# Nanobody variants against 7,8-dihydroneopterin aldolase

Our target was 7,8-dihydroneopterin aldolase from Gloeobacterales.

Target sequence: MADCIRVRGITAYGHSGVFAEERQLGQRFIVDLDLQMDLKEASTSDNLDDTLDYAAAIALVRSIVEQEQFALIEAMAERIACRLRQLDKRLSAVRVEVHKPQPPLAGFTGTVAVEVWR

Starting nanobody, numbered sequentially along the chain: QWQLVESGGGLVQAGGSLRLSCTASGFTDDLAKMGWYRQTAGNEREWVAYIDDPGFIAYADSVKGRFTISRDNAKNTVYLQMNSLKPEDTAVYYCLAVERLNRVNLHWGQGTPVTVSS

The two are predicted to dock like this:
């Protein structure tokens, strides 16, 4: 069992998608992260430098959703995972889950999400 | 038959304020998303502001801190309070709405012109 930093509910507005409604109007995206790394050093030292800066991770995710455009949320999730591993090389694995809470599908009132592990 | 009626546009000096309103009527379903776009001559429509059903709000960077979107569900009306107006804000402002059950259909208002003189 690996130690993990969990971040839930990163909300940002973006224009990613294949449909005109998505590209023109935009929509809210919600991103959840599981960031696996050994937390023993930070738990012993009580030093911020020994753990991942989750404020920076949240800002990075928000910037990708807000400023980059993807046709597929699979591609968005991949981009986020790649950038997070570059942010902190101590990560052993990253789970990225990207949600569309209100996808533009006729007659559908639910949500769509994609999860990747990298 | 559905209508989106925009009002509140006009001529204002730089630094001034305007409040745009968009009132929806004749829709058979709830409006899950509403927003504002603007268009200058010779350019594509530019996203300005967004509000959805749980109350998530987002703004384009060019207006953040100066514009405020709000919604009155009892009146089926969305507002755009525009403060500290600049000549660059001169455009025709369009209201956009999307129904909850028919998310693929974009509903546009007719537009209300805003002119900001220097």
């Amino acid at each position: 069992m690996a130690d993990c930093i969990r971040v839930r509910g990163i909300t940002a507005y973006g224009h990613s998608g294949v449909f005109a409604e998505e590209r023109q109007l935009g929509q809210r995206f919600i991103v959840d992260l599981d960031l696996q790394m050994d937390l023993k050093e930070a738990s012993t030292s009580d030093n911020l430098d020994d753990t991942l800066d989750y404020a920076a991770a949240i800002a990075l995710v928000r910037s990708i959703v807000e400023q980059e455009q993807f046709a597929l949320i699979e591609a968005m999730a991949e981009r986020i995972a790649c950038r997070l591993r570059q942010l902190d090389k101590r990560l052993s694995a990253v789970r990225v889950e990207v949600h569309k809470p209100q996808p533009p599908l006729a007659g559908f009132t639910g949500t769509v999400a994609v999860e990747v592990w990298r | 038959q559905w209508q989106l009626v925009e009002s509140g546009g006009g001529l204002v000096q730089a630094g001034g304020s305007l409040r745009l309103s968009c009132t929806a009527s004749g829709f058979t379903d709830d409006l899950a998303k509403m927003g504002w776009y603007r268009q200058t001559a010779g350019n594509e429509r530019e996203w300005v502001a967004y509000i959805d059903d749980p109350g998530f709000i987002a703004y384009a960077d060019s207006v953040k801190g100066r514009f405020t979107i709000s919604r009155d569900n009892a009146k089926n009306t969305v507002y755009l309070q525009m403060n500290s107006l600049k000549p660059e804000d001169t455009a025709v402002y369009y209201c956009l709405a999307v129904e909850r059950l028919n998310r693929v259909n974009l509903h546009w208002g007719q537009g209300t012109p805003v002119t900001v003189s220097s």

All structures and binding effects here were predicted by computer, and none was measured.

## Along CDR3

Let's begin in CDR3 with p.Asn105Lys, which improved predicted binding. Neither asparagine nor lysine kept a steady contact with the target. Elsewhere, binder Tyr50 came to rest against target Gln27 and binder Leu106 against target Gln24, while binder Tyr37 lost its packing with target Leu25. The benefit may have been indirect, since no contact at the edited position explained it. This candidate became the parent sequence.

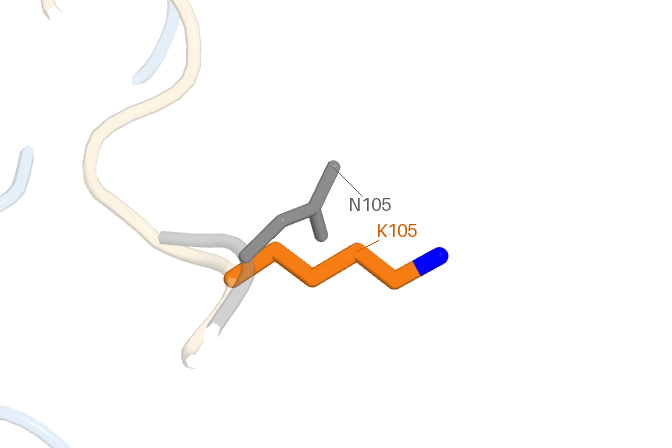
The p.Asn105Lys site, with the old side chain gray and the new one orange; target residues, blue in the close-ups, are too distant to appear here. Here and below, any dashes link polar atoms that lie close in one sampled model; the description keeps to bonds found in a majority of the models.

In the same loop, p.Arg100Glu reversed a charge, and predicted affinity rose. The arginine had only grazed target Phe108 and Thr109, whereas the glutamate lay against target Pro104. The binder's framework also gained hydrogen bonds, from Tyr37 to target His15 and from Trp108 to target Gln24. With no salt bridge to the glutamate, a better-seated loop seemed a likelier reason than charge pairing. The edit joined Lys105 in the parent sequence.

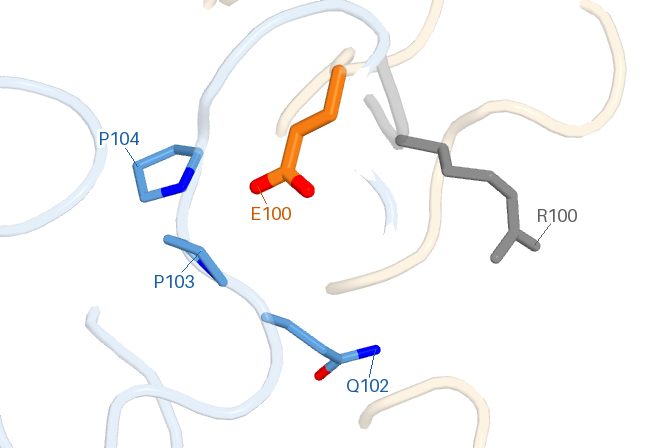
The p.Arg100Glu edit beside target Gln102, Pro103 and Pro104, with the old binder superimposed on the new pose.

The candidate carrying p.Leu106Phe was expected to be a much weaker binder. In the parent sequence, this CDR3 leucine leaned on Gln24, in a helix of the target. With phenylalanine, the nanobody could not be placed reliably, so we had no new contacts to inspect. Perhaps the rigid ring needed more room than the helix allowed. Leucine stayed.

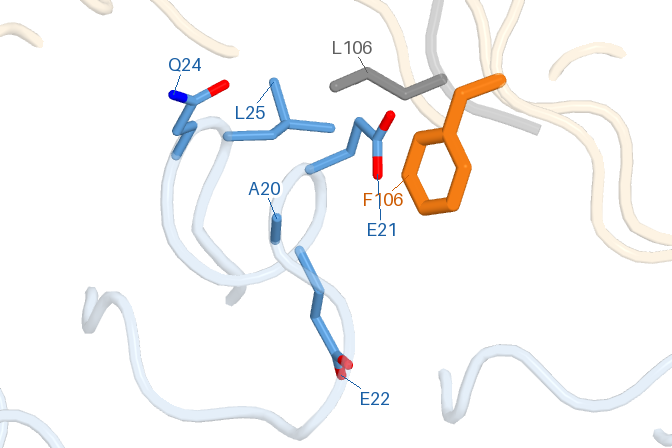
The p.Leu106Phe edit near target Ala20, Glu21, Glu22, Gln24 and Leu25.

At the base of CDR3, p.Leu96Phe was predicted to be strongly deleterious. Binder Leu96 had made a hydrophobic contact with target Leu25, and the variant gave no dependable arrangement of the complex. Notice that phenylalanine is hydrophobic too, which suggested a problem of size or shape. The edit was dropped.

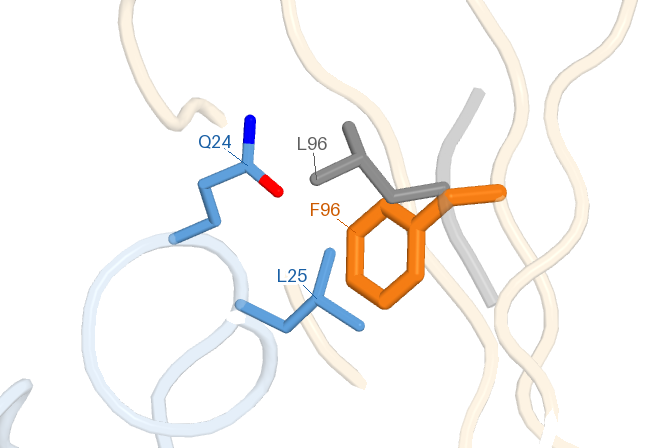
The p.Leu96Phe edit with target Gln24 and Leu25.

## Around target Gln102, Tyr13 and Leu25

Now to CDR1, where p.Lys33Gly sharply reduced predicted binding. The lysine had lain along target Gln102 and hydrogen-bonded to its backbone. Glycine has no side chain for either job and also makes the backbone more flexible. Either effect could explain why no convincing complex emerged. The parent sequence kept Lys33.

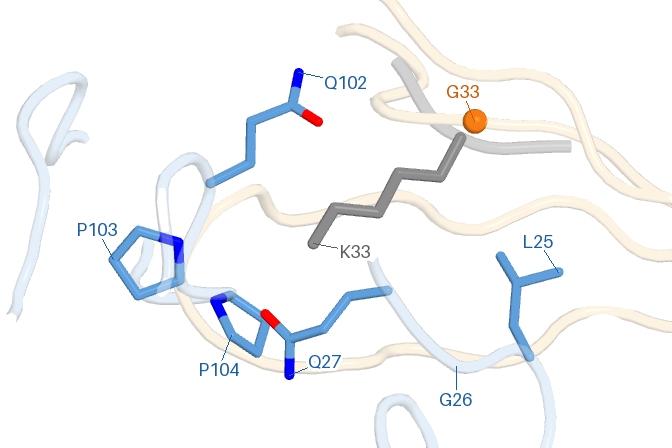
The p.Lys33Gly variant overlaid on the earlier pose, with target Leu25 to Gln27 and Gln102 to Pro104.

In CDR2, p.Tyr50Phe left predicted binding essentially unchanged. Both rings sat against target Tyr13, Leu25 and Gln27, so the tyrosine's hydroxyl appeared to contribute little. A backbone hydrogen bond also formed between binder Glu100 and target Gly107, without evident benefit. Tyrosine was retained.

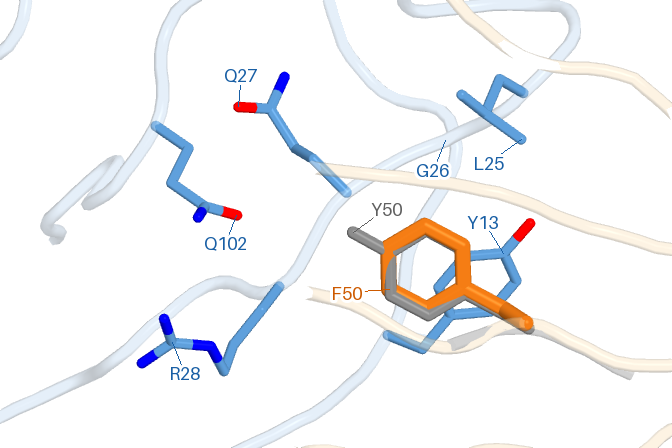
The p.Tyr50Phe edit among target Tyr13, Leu25, Gln27 and their neighbours.

With p.Val98His, back in CDR3, predicted affinity fell. Valine had touched both Glu21 and Leu25 on the target helix, while histidine kept only Leu25. Binder Tyr37 and Trp108 lost their hydrogen bonds to target His15 and Gln24, and binder Val104 parted from target Glu21. New contacts from binder Arg103 to target Gln102, Thr109 and Gly110 did not compensate. The larger, more polar ring may have disturbed the fit along the helix, and it was not carried forward.

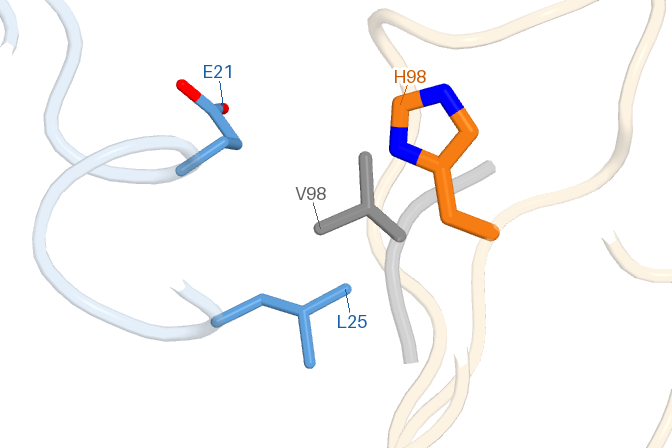
The p.Val98His edit facing target Glu21 and Leu25.

The CDR2 edit p.Tyr50Ile gave a candidate expected to bind far more weakly. Where tyrosine had spanned target Tyr13, Leu25 and Gln27, isoleucine yielded no trustworthy binding geometry. Recall that phenylalanine was tolerated: a short, branched side chain probably could not cover the same surface as a flat ring. Tyr50 remained.

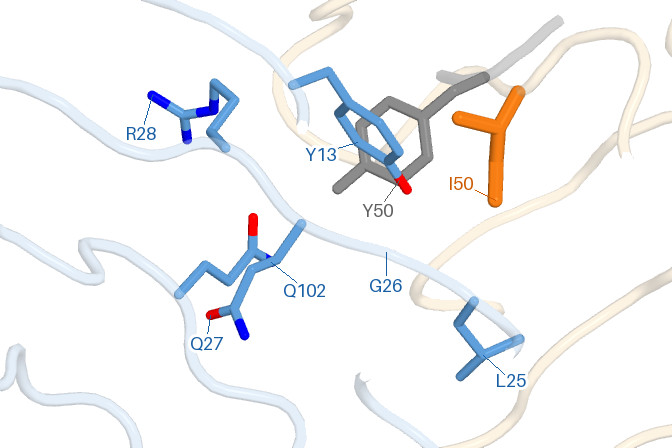
The p.Tyr50Ile edit with target Tyr13, Leu25 to Arg28, and Gln102.

In CDR3, p.Leu96Ile was predicted to be neutral. Isoleucine met target Leu25 just as leucine had. Set beside the phenylalanine result at this position, that suggested a site that accepted different branching so long as the side chain stayed about the same size. The parent sequence kept leucine.

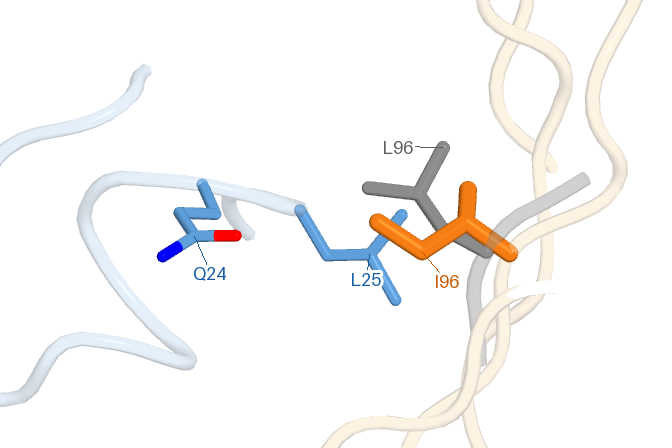
The p.Leu96Ile edit next to target Gln24 and Leu25.

## From target Gly107 to the strand carrying Arg28

Further along CDR3, p.Leu101Val made no appreciable difference to predicted affinity. Both residues hydrogen-bonded to target Gly107 from backbone to backbone, and in the variant binder Glu100 did so too. A main-chain bond can survive a change of side chain, which probably explained the tolerance. The edit was not adopted.

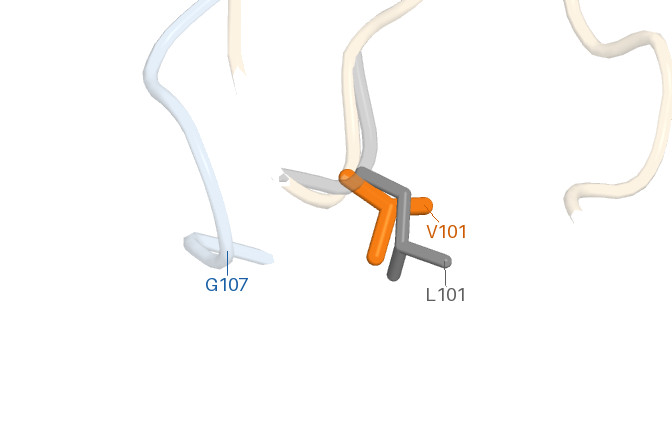
The p.Leu101Val edit beside target Gly107.

Returning to CDR2, p.Tyr50Met greatly reduced predicted binding. No reliable complex was obtained to show whether methionine could reach the tyrosine's partners, target Tyr13, Leu25 and Gln27. Methionine is hydrophobic and longer than isoleucine, but flexible, so the result strengthened the case for a rigid aromatic face. The parent sequence stood.

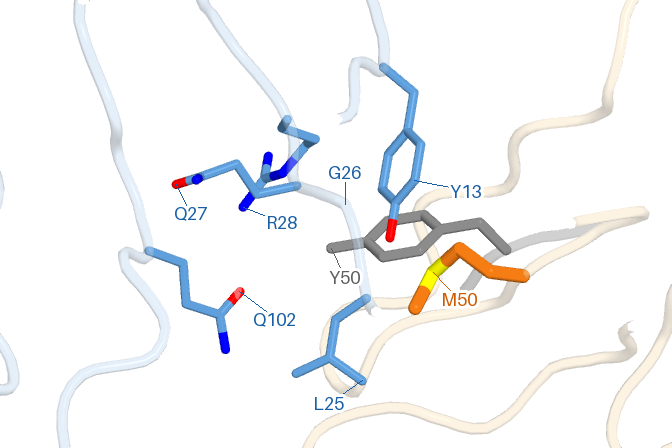
The p.Tyr50Met edit amid target residues including Tyr13, Leu25 and Gln27.

Nearby, with p.Asp52Leu, predicted affinity fell steeply. Binder Asp52 had formed a salt bridge with Arg28, on a strand of the target, and the leucine variant had no well-defined placement. Leucine has a broadly similar shape but no charge, so losing the ion pair was the likely cause. Aspartate was kept.

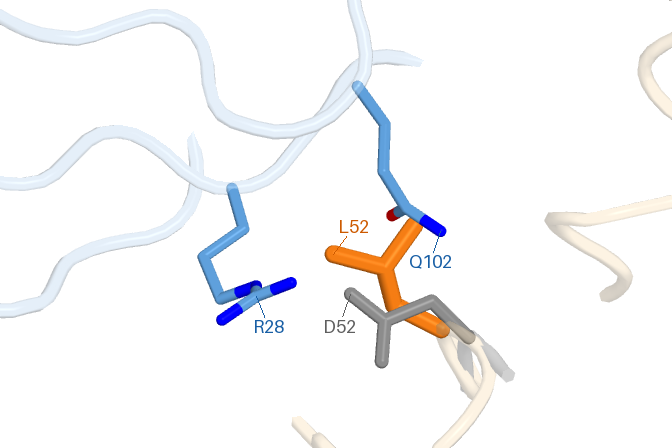
The p.Asp52Leu variant superimposed on the earlier pose, with target Arg28 and Gln102.

Also in CDR2, p.Tyr50Trp was predicted to be highly deleterious. The tyrosine's fit against target Tyr13, Leu25 and Gln27 gave way to a complex too uncertain to interpret. Being aromatic was apparently not enough, perhaps because the fused rings were too bulky. Of the residues tried here, only tyrosine and phenylalanine suited the site, and tyrosine stayed.

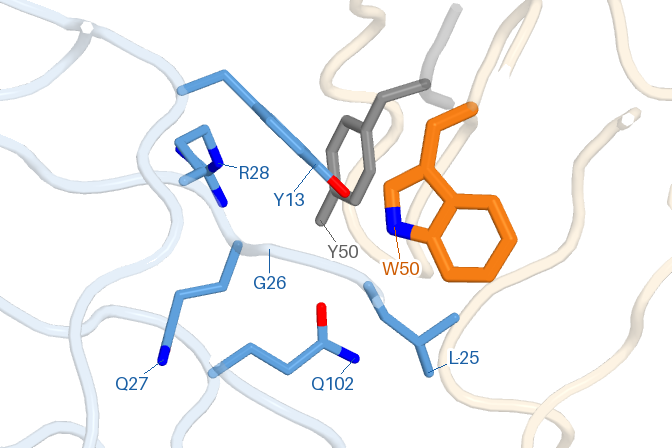
The p.Tyr50Trp edit shown with target Tyr13, Leu25 to Arg28, and Gln102.

## The target helix and the loop around Gln102

The CDR3 candidate p.Leu106Asp was expected to be a far weaker binder. Leucine had rested on target Gln24, but aspartate met target Leu25, and the nanobody shifted. Binder Lys33 left target Gln102 for the backbone of target Gly26, while binder Tyr37 traded its hydrogen bond to target His15 for contacts with target Leu25. Since both a small charged residue and a large aromatic one fared badly, the position seemed to need leucine's shape as well as its nonpolar character. The edit was discarded.

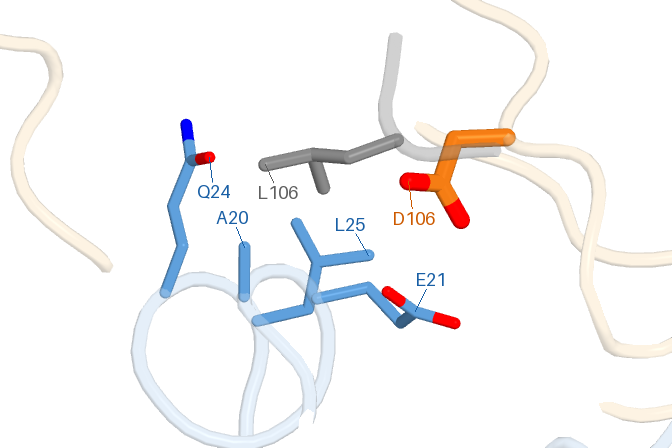
The p.Leu106Asp edit alongside target Ala20, Glu21, Gln24 and Leu25.

In CDR1, p.Ala32Val left predicted binding about where it was. Alanine and valine each only brushed target Gln102, so the added bulk apparently found little to engage or obstruct. Alanine remained in the parent sequence.

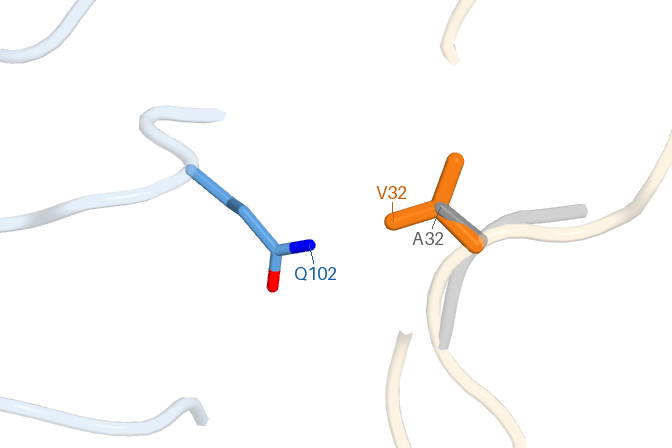
The p.Ala32Val edit near target Gln102.

The CDR3 edit p.Asn102Ile was predicted to have a neutral effect. Polar or hydrophobic, the residue made only glancing contact with target Ala106. Binder Glu100 gained the backbone hydrogen bond to target Gly107, and binder Trp108 lost its bond to target Gln24. Those changes may have cancelled out or simply mattered little. Asparagine was retained.

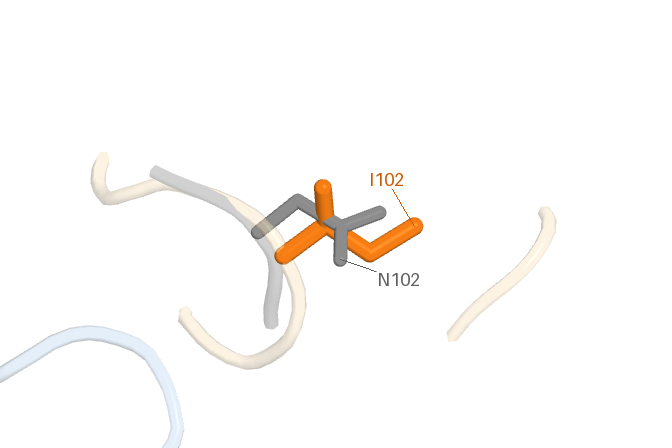
The p.Asn102Ile site, with no target residue near enough to be drawn.

With p.Pro54Glu, in CDR2, predicted affinity rose. Proline had scarcely reached target Arg28 and Gln102, whereas glutamate formed a salt bridge with that arginine, joining binder Asp52. The backbone bond between binder Glu100 and target Gly107 appeared too, but we had already seen it in neutral candidates. The new ion pair was therefore the more plausible explanation, though removing proline may also have relaxed the loop. This edit was carried forward.

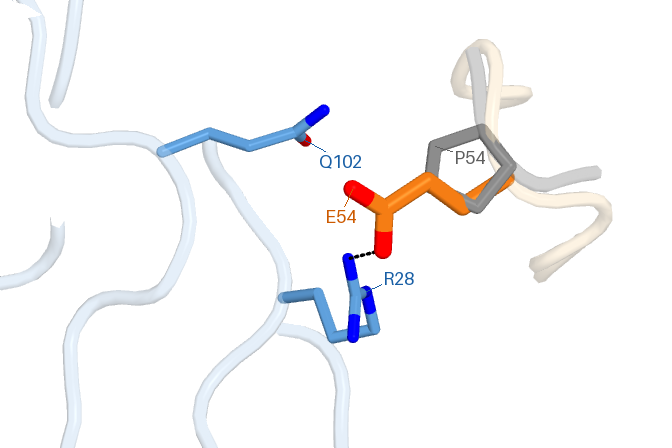
The p.Pro54Glu edit with target Arg28 and Gln102.

## The whole interface

The best candidate of the series carried p.Pro54Glu/p.Arg100Glu/p.Asn105Lys. It was expected to be a much stronger binder than the starting nanobody, although its interface was modelled with only moderate confidence.

Final sequence: QWQLVESGGGLVQAGGSLRLSCTASGFTDDLAKMGWYRQTAGNEREWVAYIDDEGFIAYADSVKGRFTISRDNAKNTVYLQMNSLKPEDTAVYYCLAVEELNRVKLHWGQGTPVTVSS

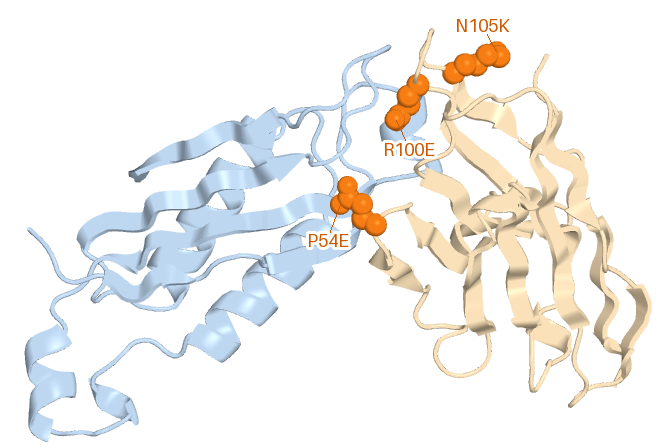
The final complex, with the target pale blue, the binder pale orange and the side chains that differ from the start as orange spheres.

So what did this target want from a binder? At the target's strands, the predictions favored acidic side chains facing its Arg28, supplied by binder Asp52 and Glu54. They also favored tyrosine or phenylalanine at binder position 50, spanning target Tyr13, Leu25 and Gln27. Binder Trp47, Phe56 and Ala58 gathered around target Tyr13 as well, though no edit tested them.

Along the target helix, the preference was for modestly sized aliphatic residues on the binder: leucine or isoleucine at 96, valine at 98 and leucine at 106. At the target's loop from Gln102 to Gly107, the predictions favored keeping binder Lys33 against Gln102, and glutamate over arginine at binder position 100. Lysine was preferred to asparagine at binder position 105, for reasons the contacts left open.

The predictions argued against putting rings in place of those aliphatic residues along the helix, or aspartate at binder position 106. They also disfavored removing or enlarging the ring at position 50, stripping the side chain from Lys33, and replacing the charge of Asp52 with a hydrophobic group. At binder positions 32, 101 and 102, where contact was marginal or ran through the backbone, the hydrophobic replacements tried were tolerated but offered no predicted gain.